# Editing a nanobody against a Bacillota PRD domain-containing protein

The target, a PRD domain-containing protein from Bacillota: MDQNIKIIYEITQIIQEIANVVKYHYKIVFDEDSVYYHRFITHLKYFAERIVSNNLHENNEDDLLNVIKVKYKNAYKCIEKLDEFIHKKYNYDLTDEEKLYLTIHVERVVSKSIKSDINPNN

The starting nanobody, numbered sequentially along its chain: EVQLVESGGGLVQPGGSLRLSCVGSGRIEDYDFLGWYRQAPGQEPEFLARIGVLDSTKYADSVKGRFTISRDLAKSTVYLQMDYLKPEDTAVYYCNARDRYPVDQAWGQGTQVTVSS

This is the structural model for those sequences.
């Protein structure tokens, strides 16, 4: 397999796995036509590229993350599960900056672009 | 996508002040950063200031202490207060809304600021 094709395949797999972690945590279906979903997936692409290249970005965002942990508590719990998954499968530890922006983007997509799986009979 | 419209530019004497406004047509808080850039003729665009999550701010060294970024999300507006203006501040000033990565961003059309006697 061409090395470039292998990298693209791995990035796509990582994006799906992260999206599945979020879907399972929230028990939701995304609205895939939403601009918020598109931005979320594209954000995941850049994050997945960093995992594949093992390019750690040591940015110091500790103060902001500590506030965001409290403000978006459920989204941060989802990111903690994601961190554990990524560490175990890819031997990669999320940086504080990655946790910060993943938490924000998860909260945004969940709050603004969910389709209900429930279709109640009237 | 948000549409951004700047206002408040003009001619001002050295040492003077201006306040630029940038009004967005949507939820500007849905972007990771709101910011200001400027470009003088024949020069590269220059970052000036940004405001992000929890109103966190960053300033270029060239304007730190003289320029102040702020926002009023209820009015979908970001501001740049410019004090102690110098002739070197003469440029077209652009408002920007962007995400952490270059996925999605919006630019205003720019407003001219001229600092001259």
């Amino acid at each position: 397999m061409d090395q470039n094709i292998k990298i693209i395949y791995e990035i796509t797999q990582i994006i799906q796995e992260i999206a599945n972690v979020v879907k399972y945590h929230y028990k939701i279906v995304f609205d895939e036509d939403s601009v918020y979903y598109h931005r979320f997936i594209t954000h995941l692409k850049y994050f997945a590229e960093r995992i594949v290249s093992n390019n750690l970005h040591e940015n110091n965002e500790d103060d902001l993350l500590n506030v965001i942990k409290v403000k978006y508590k459920n989204a941060y719990k989802c990111i903690e599960k994601l961190d554990e998954f990524i560490h175990k499968k890819y031997n990669y530890d999320l940086t504080d900056e990655e946790k910060l922006y993943l938490t924000i983007h998860v909260e945004r997509v969940v709050s603004k672009s969910i389709k209900s799986d429930i279709n109640p009979n009237n | 996508e948000v549409q951004l419209v700047e206002s408040g530019g003009g001619l001002v004497q050295p040492g003077g002040s201006l306040r630029l406004s940038c009004v967005g047509s949507g939820r500007i808080e849905d972007y990771d950063f709101l910011g200001w850039y400027r470009q003088a003729p024949g020069q590269e665009p220059e970052f000036l200031a940004r405001i992000g999550v929890l109103d966190s701010t960053k300033y270029a060294d060239s304007v730190k202490g003289r320029f102040t970024i702020s926002r009023d999300l209820a009015k979908s507006t970001v501001y740049l207060q410019m004090d102690y203006l110098k002739p070197e501040d003469t440029a077209v000033y652009y408002c920007n809304a962007r995400d952490r990565y270059p996925v999605d961003q919006a630019w205003g059309q720019g407003t001219q600021v001229t600092v001259s006697s």

All structures and effects described here come from a structural model, so they are plausible predictions that no measurement has confirmed.

## D32K

The likely effect of D32K is that predicted binding gets much weaker. In the starting design, Asp32 in the nanobody's CDR1 forms a salt bridge with the target's Arg108, hydrogen bonds to its His105 and rests against its Tyr101. Lysine puts a positive charge beside that arginine, which probably turns attraction into repulsion. The model finds no reliable placement for this mutant, and the starting design remains the current lead.

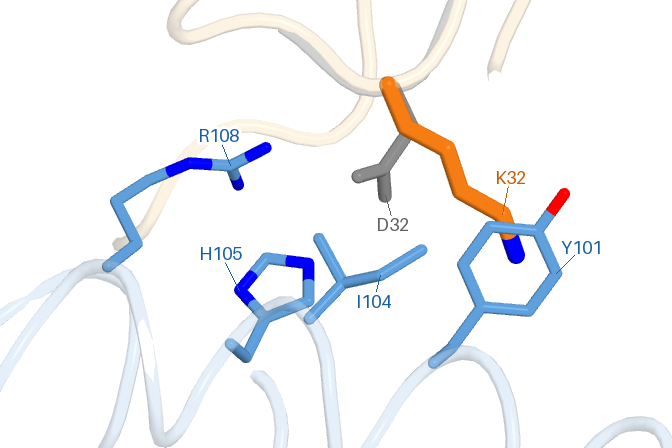
D32K laid onto the earlier pose, with the old side chain in gray, the new one in orange and the target's Tyr101, His105 and Arg108 in blue. Each close-up shows one of several predicted models, with close polar atoms joined by dashes; the text goes by what most predictions agree on, which may be fewer bonds.

## D30A+D32G+D104K

From what the model says, D30A+D32G+D104K likely diminishes binding severely. Each aspartate pairs with a positive target residue: Asp30 in CDR1 with Lys112, Asp32 with Arg108, and Asp104 in CDR3 with Arg39. The edits remove two negative charges and reverse the third, a poor match for such a basic patch. No trustworthy pose emerges, and we can't divide the blame among them.

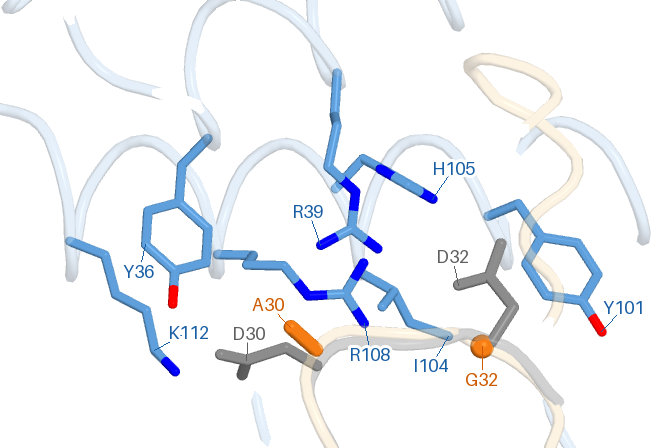
D30A and D32G laid onto the earlier pose, near the target's Tyr36, Arg39, His105, Arg108 and Lys112.

## D99G

For the D99G mutant, we'd expect binding to be weaker than the current lead's. Asp99 in CDR3 makes a salt bridge with the target's Arg39. Glycine has no side chain to offer and may also loosen the loop, either of which could explain why the model can't settle on a pose.

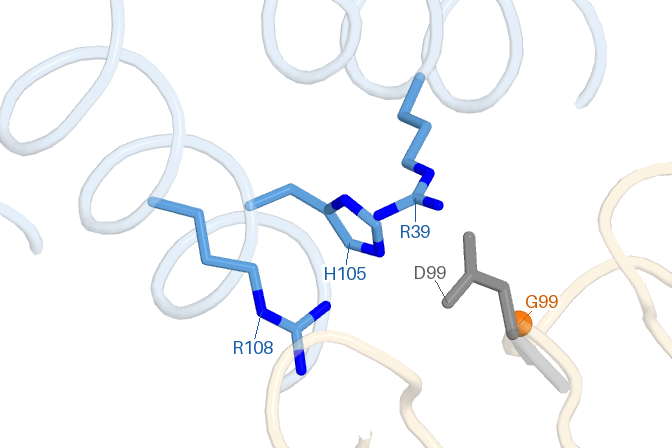
D99G, with the target's Arg39, His105 and Arg108.

## D32E+V53Y+Y101F

With D32E+V53Y+Y101F, binding drops sharply, per the model. Glutamate keeps the charge at position 32 but extends it farther. Tyrosine is much bulkier than CDR2's Val53, which nestles against the target's Leu64, Ile68 and Ile104. In CDR3, the nanobody's Tyr101 lies against the target's His43 and Tyr46, and phenylalanine lacks the hydroxyl for its hydrogen bond to the target's Arg50. With the pose uncertain, no single edit can be held responsible.

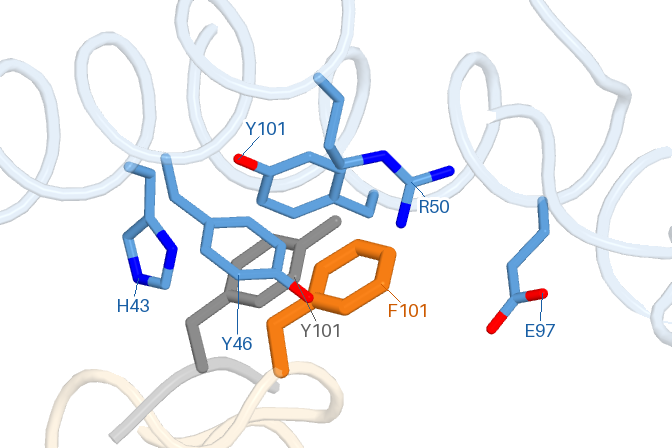
The nanobody's Y101F edit, with the target's His43, Tyr46 and Arg50.

## Y31E

Y31E appears, in the prediction, to impair binding badly. Tyr31 in CDR1 leans on the target's Arg39, so an acid might seem a natural replacement. Yet the mutant has no dependable pose. Perhaps the ring helps shape the loop, or another negative charge sits poorly between the nanobody's Asp30 and Asp32.

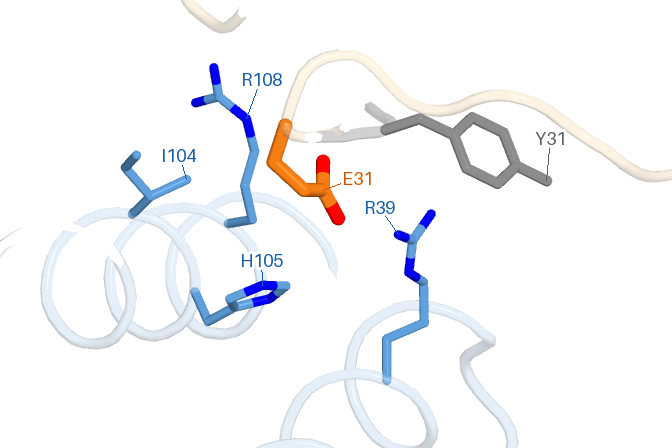
Y31E, with the target's Arg39, His105 and Arg108.

## L54W

The predicted effect of L54W is that binding gets weaker. Leu54 in CDR2 fits against a hydrophobic stretch of target helix made of Leu64, Val67 and Ile68. Tryptophan is hydrophobic too, but its broad, rigid ring may be too much for the space, and the model no longer docks the nanobody convincingly.

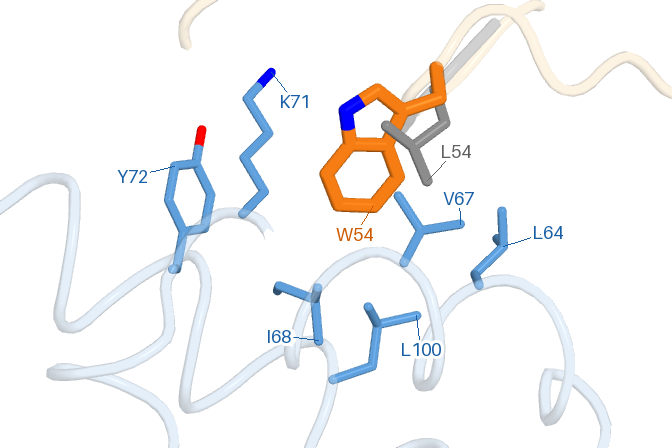
L54W, with the target's Leu64, Val67, Ile68 and Lys71.

## S56F+D99K+D104E

According to the model, S56F+D99K+D104E likely diminishes binding a great deal. Ser56 in CDR2 touches the target's Leu64, while Asp99 and Asp104 both pair with its Arg39. The mutant adds bulk at the first position, reverses the charge at the second and lengthens the acid at the third. Lysine facing arginine is the obvious suspect, but the edits come together and leave no clear pose to inspect.

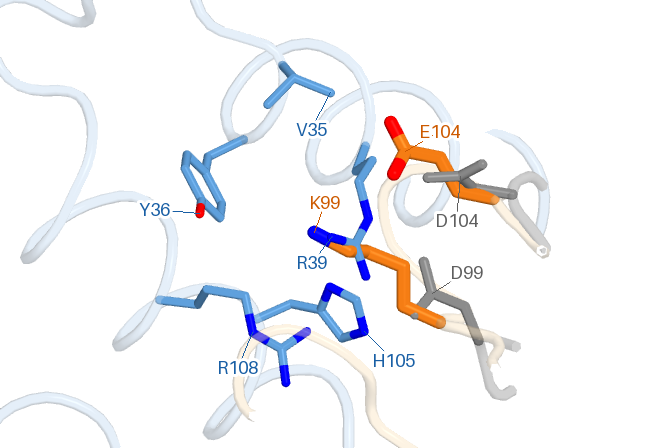
D99K and D104E laid onto the earlier pose, near the target's Tyr36, Arg39 and Arg108.

## F33S

For F33S, we'd expect binding to be far weaker than the current lead's. Phe33 in CDR1 only grazes the target's Tyr101, so lost contact hardly explains the result. The ring may instead support the nanobody's own loops, a job too big for serine. The mutant's placement is unresolved, and the starting design still leads.

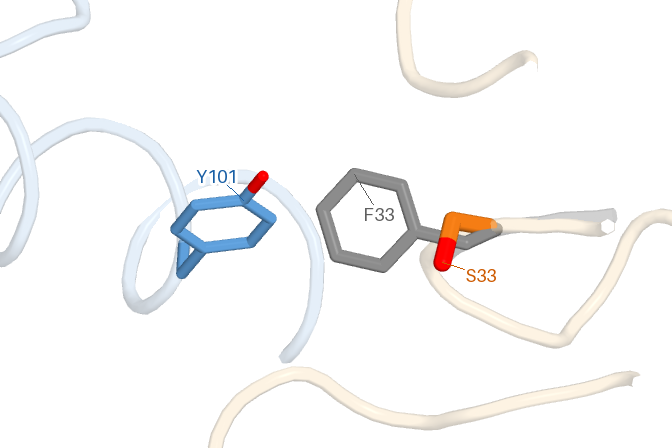
F33S, with the target's Tyr101.

## R50D

With R50D, predicted binding rises. The nanobody's Arg50, in CDR2, has no persistent contact with the target, and neither does the aspartate replacing it. The salt bridge from Asp104 to the target's Arg39 even disappears, so the contacts don't account for the gain. A more negative nanobody may suit the target's basic patch, or the loops may settle differently. This mutant becomes the current lead.

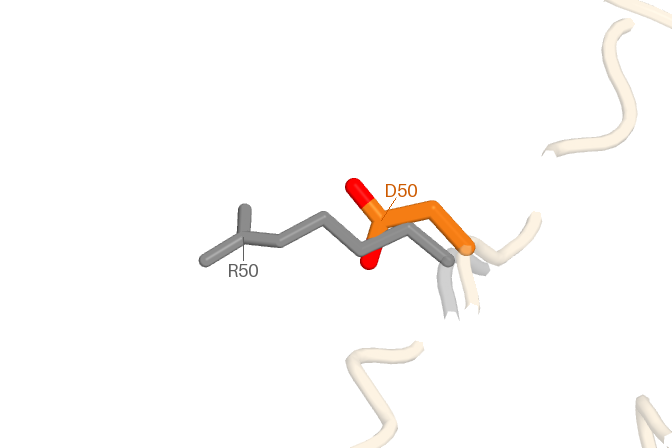
The nanobody's R50D edit, with no target residue near enough to be drawn.

## D30Q

D30Q appears to impair modelled binding. Asp30 hydrogen bonds to the target's Tyr36 and forms a salt bridge with its Lys112. Glutamine loses both, though it still touches Tyr36, keeps the backbone hydrogen bonds to the target's Arg39 and Arg108, and adds a hydrogen bond to Arg39. Elsewhere, Asp104 regains its salt bridge and Val103 reaches the target's His43. These gains don't compensate, suggesting that the charge at position 30 matters.

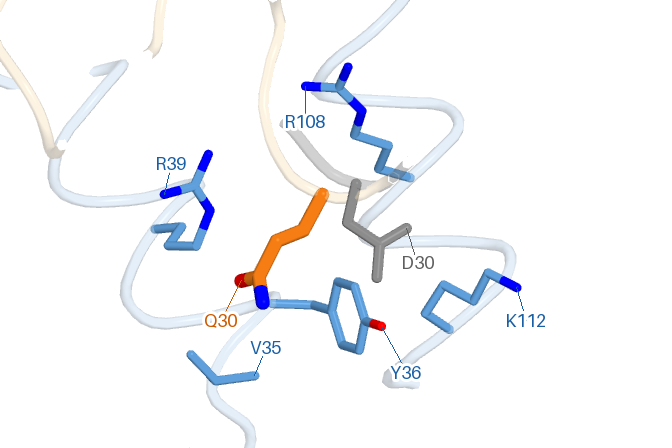
D30Q, with the target's Tyr36, Arg39, Arg108 and Lys112.

## V103E

The likely effect of V103E is that computed binding gets neither stronger nor weaker. Val103 in CDR3 rests on the target's Tyr46. Glutamate keeps that contact and adds a hydrogen bond to it, touches the target's Thr42 and pairs with its Lys45, while Asp32 settles against its His105. The cost of pulling a charged group away from water may cancel these gains. The edit is not carried forward.

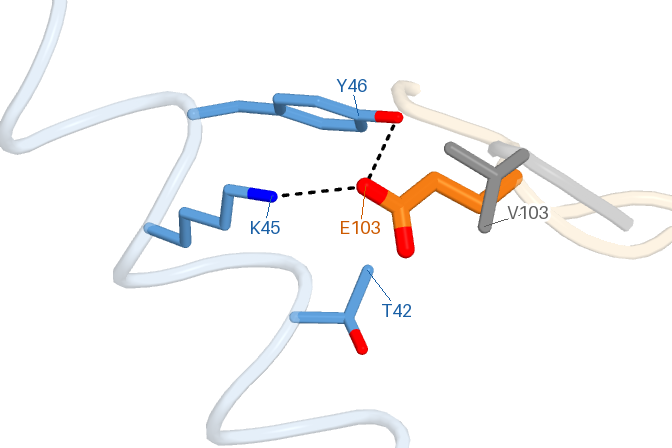
V103E, with the target's Thr42, Lys45 and Tyr46.

## D99E

From what the model says, D99E likely diminishes binding steeply. Glutamate preserves the salt bridge with the target's Arg39 and also lies against its His43, forming a hydrogen bond there. Nothing in these contacts explains the loss. One possibility is that the longer side chain strains CDR3, making aspartate's length as important as its charge.

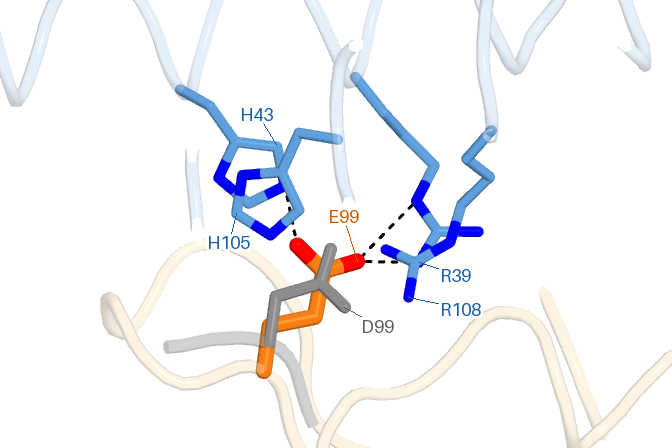
D99E, with the target's Arg39 and His43.

## Y31W+D32M+R100N

For Y31W+D32M+R100N, binding is predicted to be much weaker than the current lead's. Tryptophan enlarges the ring beside the target's Arg39, and methionine gives up Asp32's polar links to its His105 and Arg108. In CDR3, the short, neutral asparagine cannot reproduce Arg100's salt bridge to the target's Glu97. Any of these could contribute, and the model offers no firm pose to separate them.

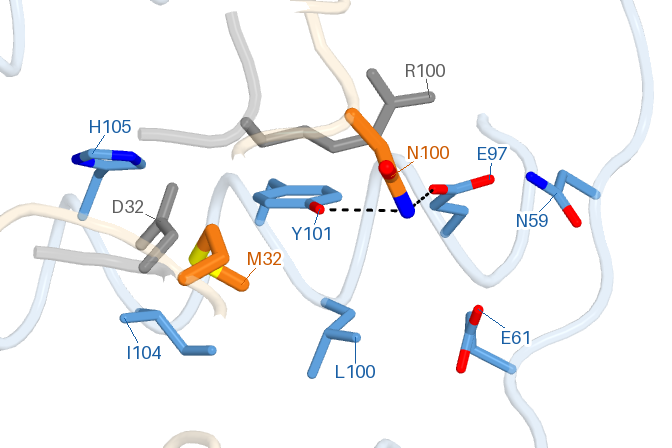
D32M and R100N, with the target's Glu97, Tyr101 and His105.

## R100Y

With R100Y, binding goes up, per the model. Arg100 lies against the target's Glu97 and Tyr101, pairing with the glutamate's charge. Tyrosine keeps both neighbors, trades the salt bridge for a hydrogen bond and also touches the target's His43. Meanwhile, the nanobody's Tyr101 picks up the target's Phe47, and Asp32 rests against its His105. A ring with a polar tip seems to fill this spot better while still satisfying Glu97. The mutant, now carrying R50D+R100Y, becomes the current lead.

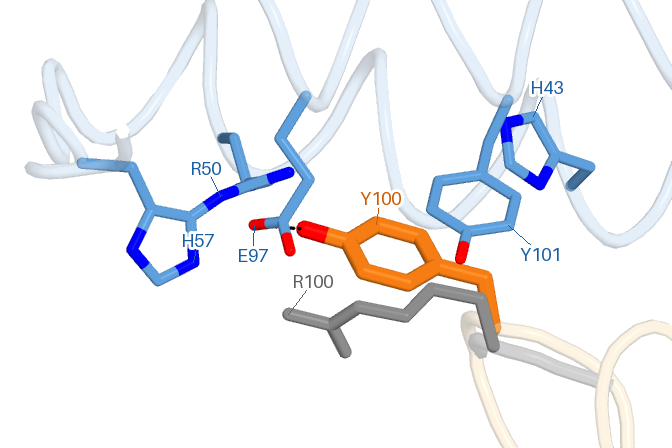
R100Y, with the target's His43, Glu97 and Tyr101.

## Y31H+Y101F+P102L

Y31H+Y101F+P102L appears to improve predicted binding. In CDR3, the nanobody's Tyr101 sits against the target's His43, Tyr46, Phe47 and Arg50, hydrogen bonding to the arginine. Phenylalanine gives up that bond and shifts, staying with Phe47 and Arg50 while reaching the target's Glu98, Leu102 and His105. The nanobody's new Leu102 covers the target's Thr42, His43 and Tyr46, where proline made no lasting contact. His31 only brushes the target's Arg39.

The neighbors adjust too. Asp30 takes over Asp32's salt bridge to the target's Arg108, and these two lose some packing against its Tyr36 and His105, respectively. Asp99 gains the target's His43, and Tyr100 its Glu98. Fuller hydrophobic packing by CDR3 is a plausible explanation, though this mutant alone can't assign credit. All three edits join the current lead.

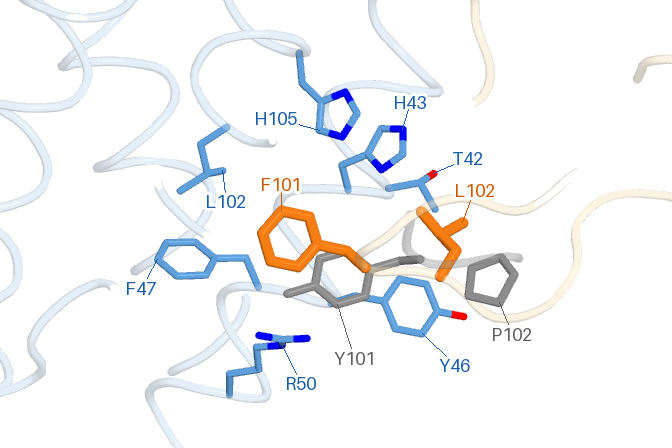
Y101F and P102L, with the target's Thr42, His43, Tyr46, Phe47, Arg50, Leu102 and His105.

## Y100I

The expected effect of Y100I is that binding gets far weaker. In the current lead, Tyr100 hydrogen bonds to the target's Arg50 and Glu97 and also lies against its Glu98 and Tyr101. Isoleucine is shorter and has no polar group, and the model loses confidence in the pose. Since arginine also serves here, the position probably needs both reach and a hydrogen-bonding tip.

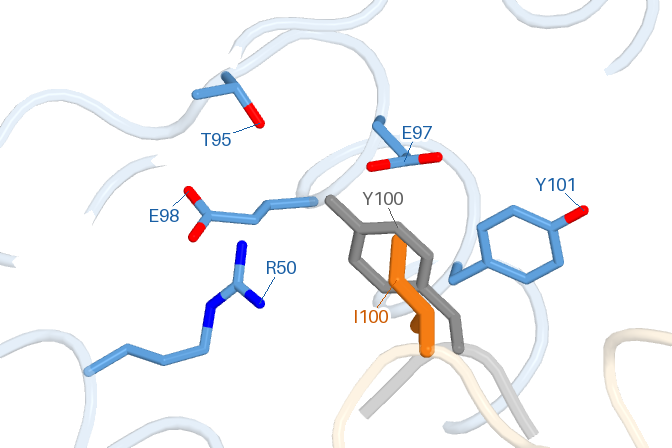
Y100I, with the target's Arg50, Glu97, Glu98 and Tyr101.

## F33Y

Going by the model, F33Y likely has no real effect on binding. Phe33 now rests against the target's Tyr101. Tyrosine does the same and adds a hydrogen bond, while the nanobody's Phe101 also comes to touch that residue. Taken with the serine mutant, this suggests the ring matters and the hydroxyl is optional. The current lead keeps Phe33.

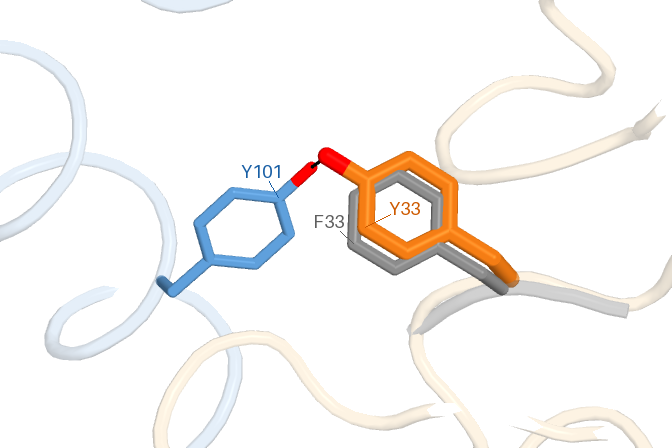
F33Y, with the target's Tyr101.

## F101Y

For F101Y, we'd expect binding to be far weaker than the current lead's. With its hydroxyl restored, the ring leaves the target's Glu98, Leu102 and His105 and returns to its His43 and Tyr46, without recovering the hydrogen bond to its Arg50. The salt bridge to the target's Arg108 passes back from Asp30 to Asp32, and Asp99 and Tyr100 lose their added contacts.

This reversal isolates Phe101 as important in the current lead, probably because the site it occupies has no comfortable place for a hydroxyl. Y101F was also part of the poorly faring D32E+V53Y+Y101F, so its benefit may depend on the surrounding residues. Phe101 stays.

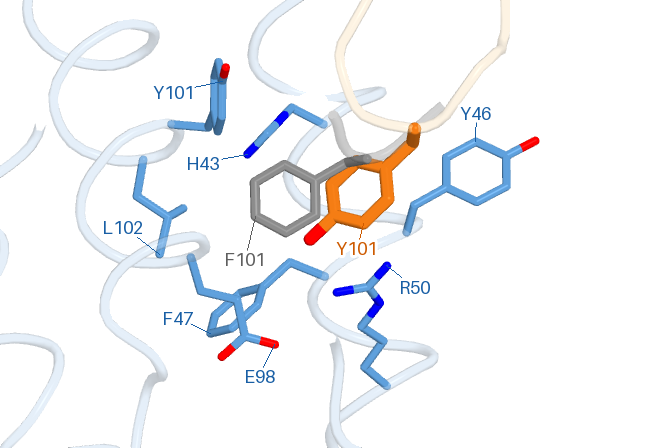
The nanobody's F101Y edit, with the target's His43, Tyr46, Phe47, Arg50 and Leu102.

## The resulting design

The best design carries Y31H+R50D+R100Y+Y101F+P102L. It is predicted to bind far better than the start, and the model is confident in its interface.

Its sequence: EVQLVESGGGLVQPGGSLRLSCVGSGRIEDHDFLGWYRQAPGQEPEFLADIGVLDSTKYADSVKGRFTISRDLAKSTVYLQMDYLKPEDTAVYYCNARDYFLVDQAWGQGTQVTVSS

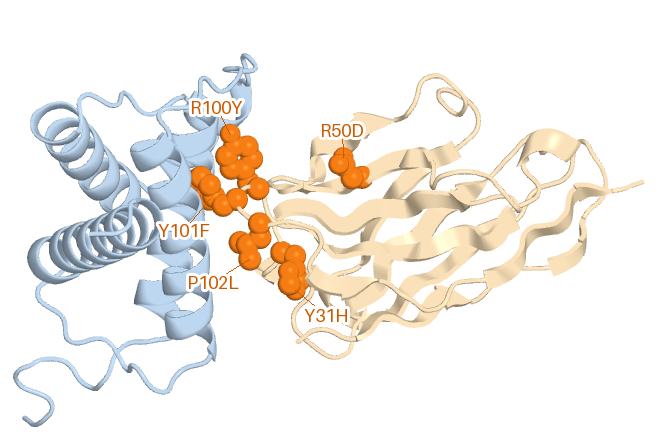
The final complex, with the target in pale blue, the nanobody in pale orange and the side chains that differ from the start as orange spheres.

## What this target wants

The predictions favor aspartates at nanobody positions 30, 32 and 99, facing the target's Arg39, His105 and Arg108. In CDR3, they favor Tyr100 for packing and hydrogen bonds with the target's Arg50 and Glu97, and Phe101 against its Phe47 and Leu102. The nanobody's Leu102 adds hydrophobic cover over the target's Thr42, His43 and Tyr46, though its contribution is never tested alone.

They also favor an aromatic ring at position 33 and keeping the moderately sized Val53 and Leu54 against the target's hydrophobic patch around Leu64 and Ile68. Aspartate is preferred to arginine at nanobody position 50, despite making no steady contact.

The changes to avoid, as modelled, are a positive charge at 32, a neutral amide at 30, glutamate at 31, serine at 33, tryptophan at 54, a longer or missing side chain at 99, isoleucine at 100 and, in the final loop, a hydroxyl at 101. Extra hydrogen bonds and salt bridges do not by themselves bring stronger predicted binding.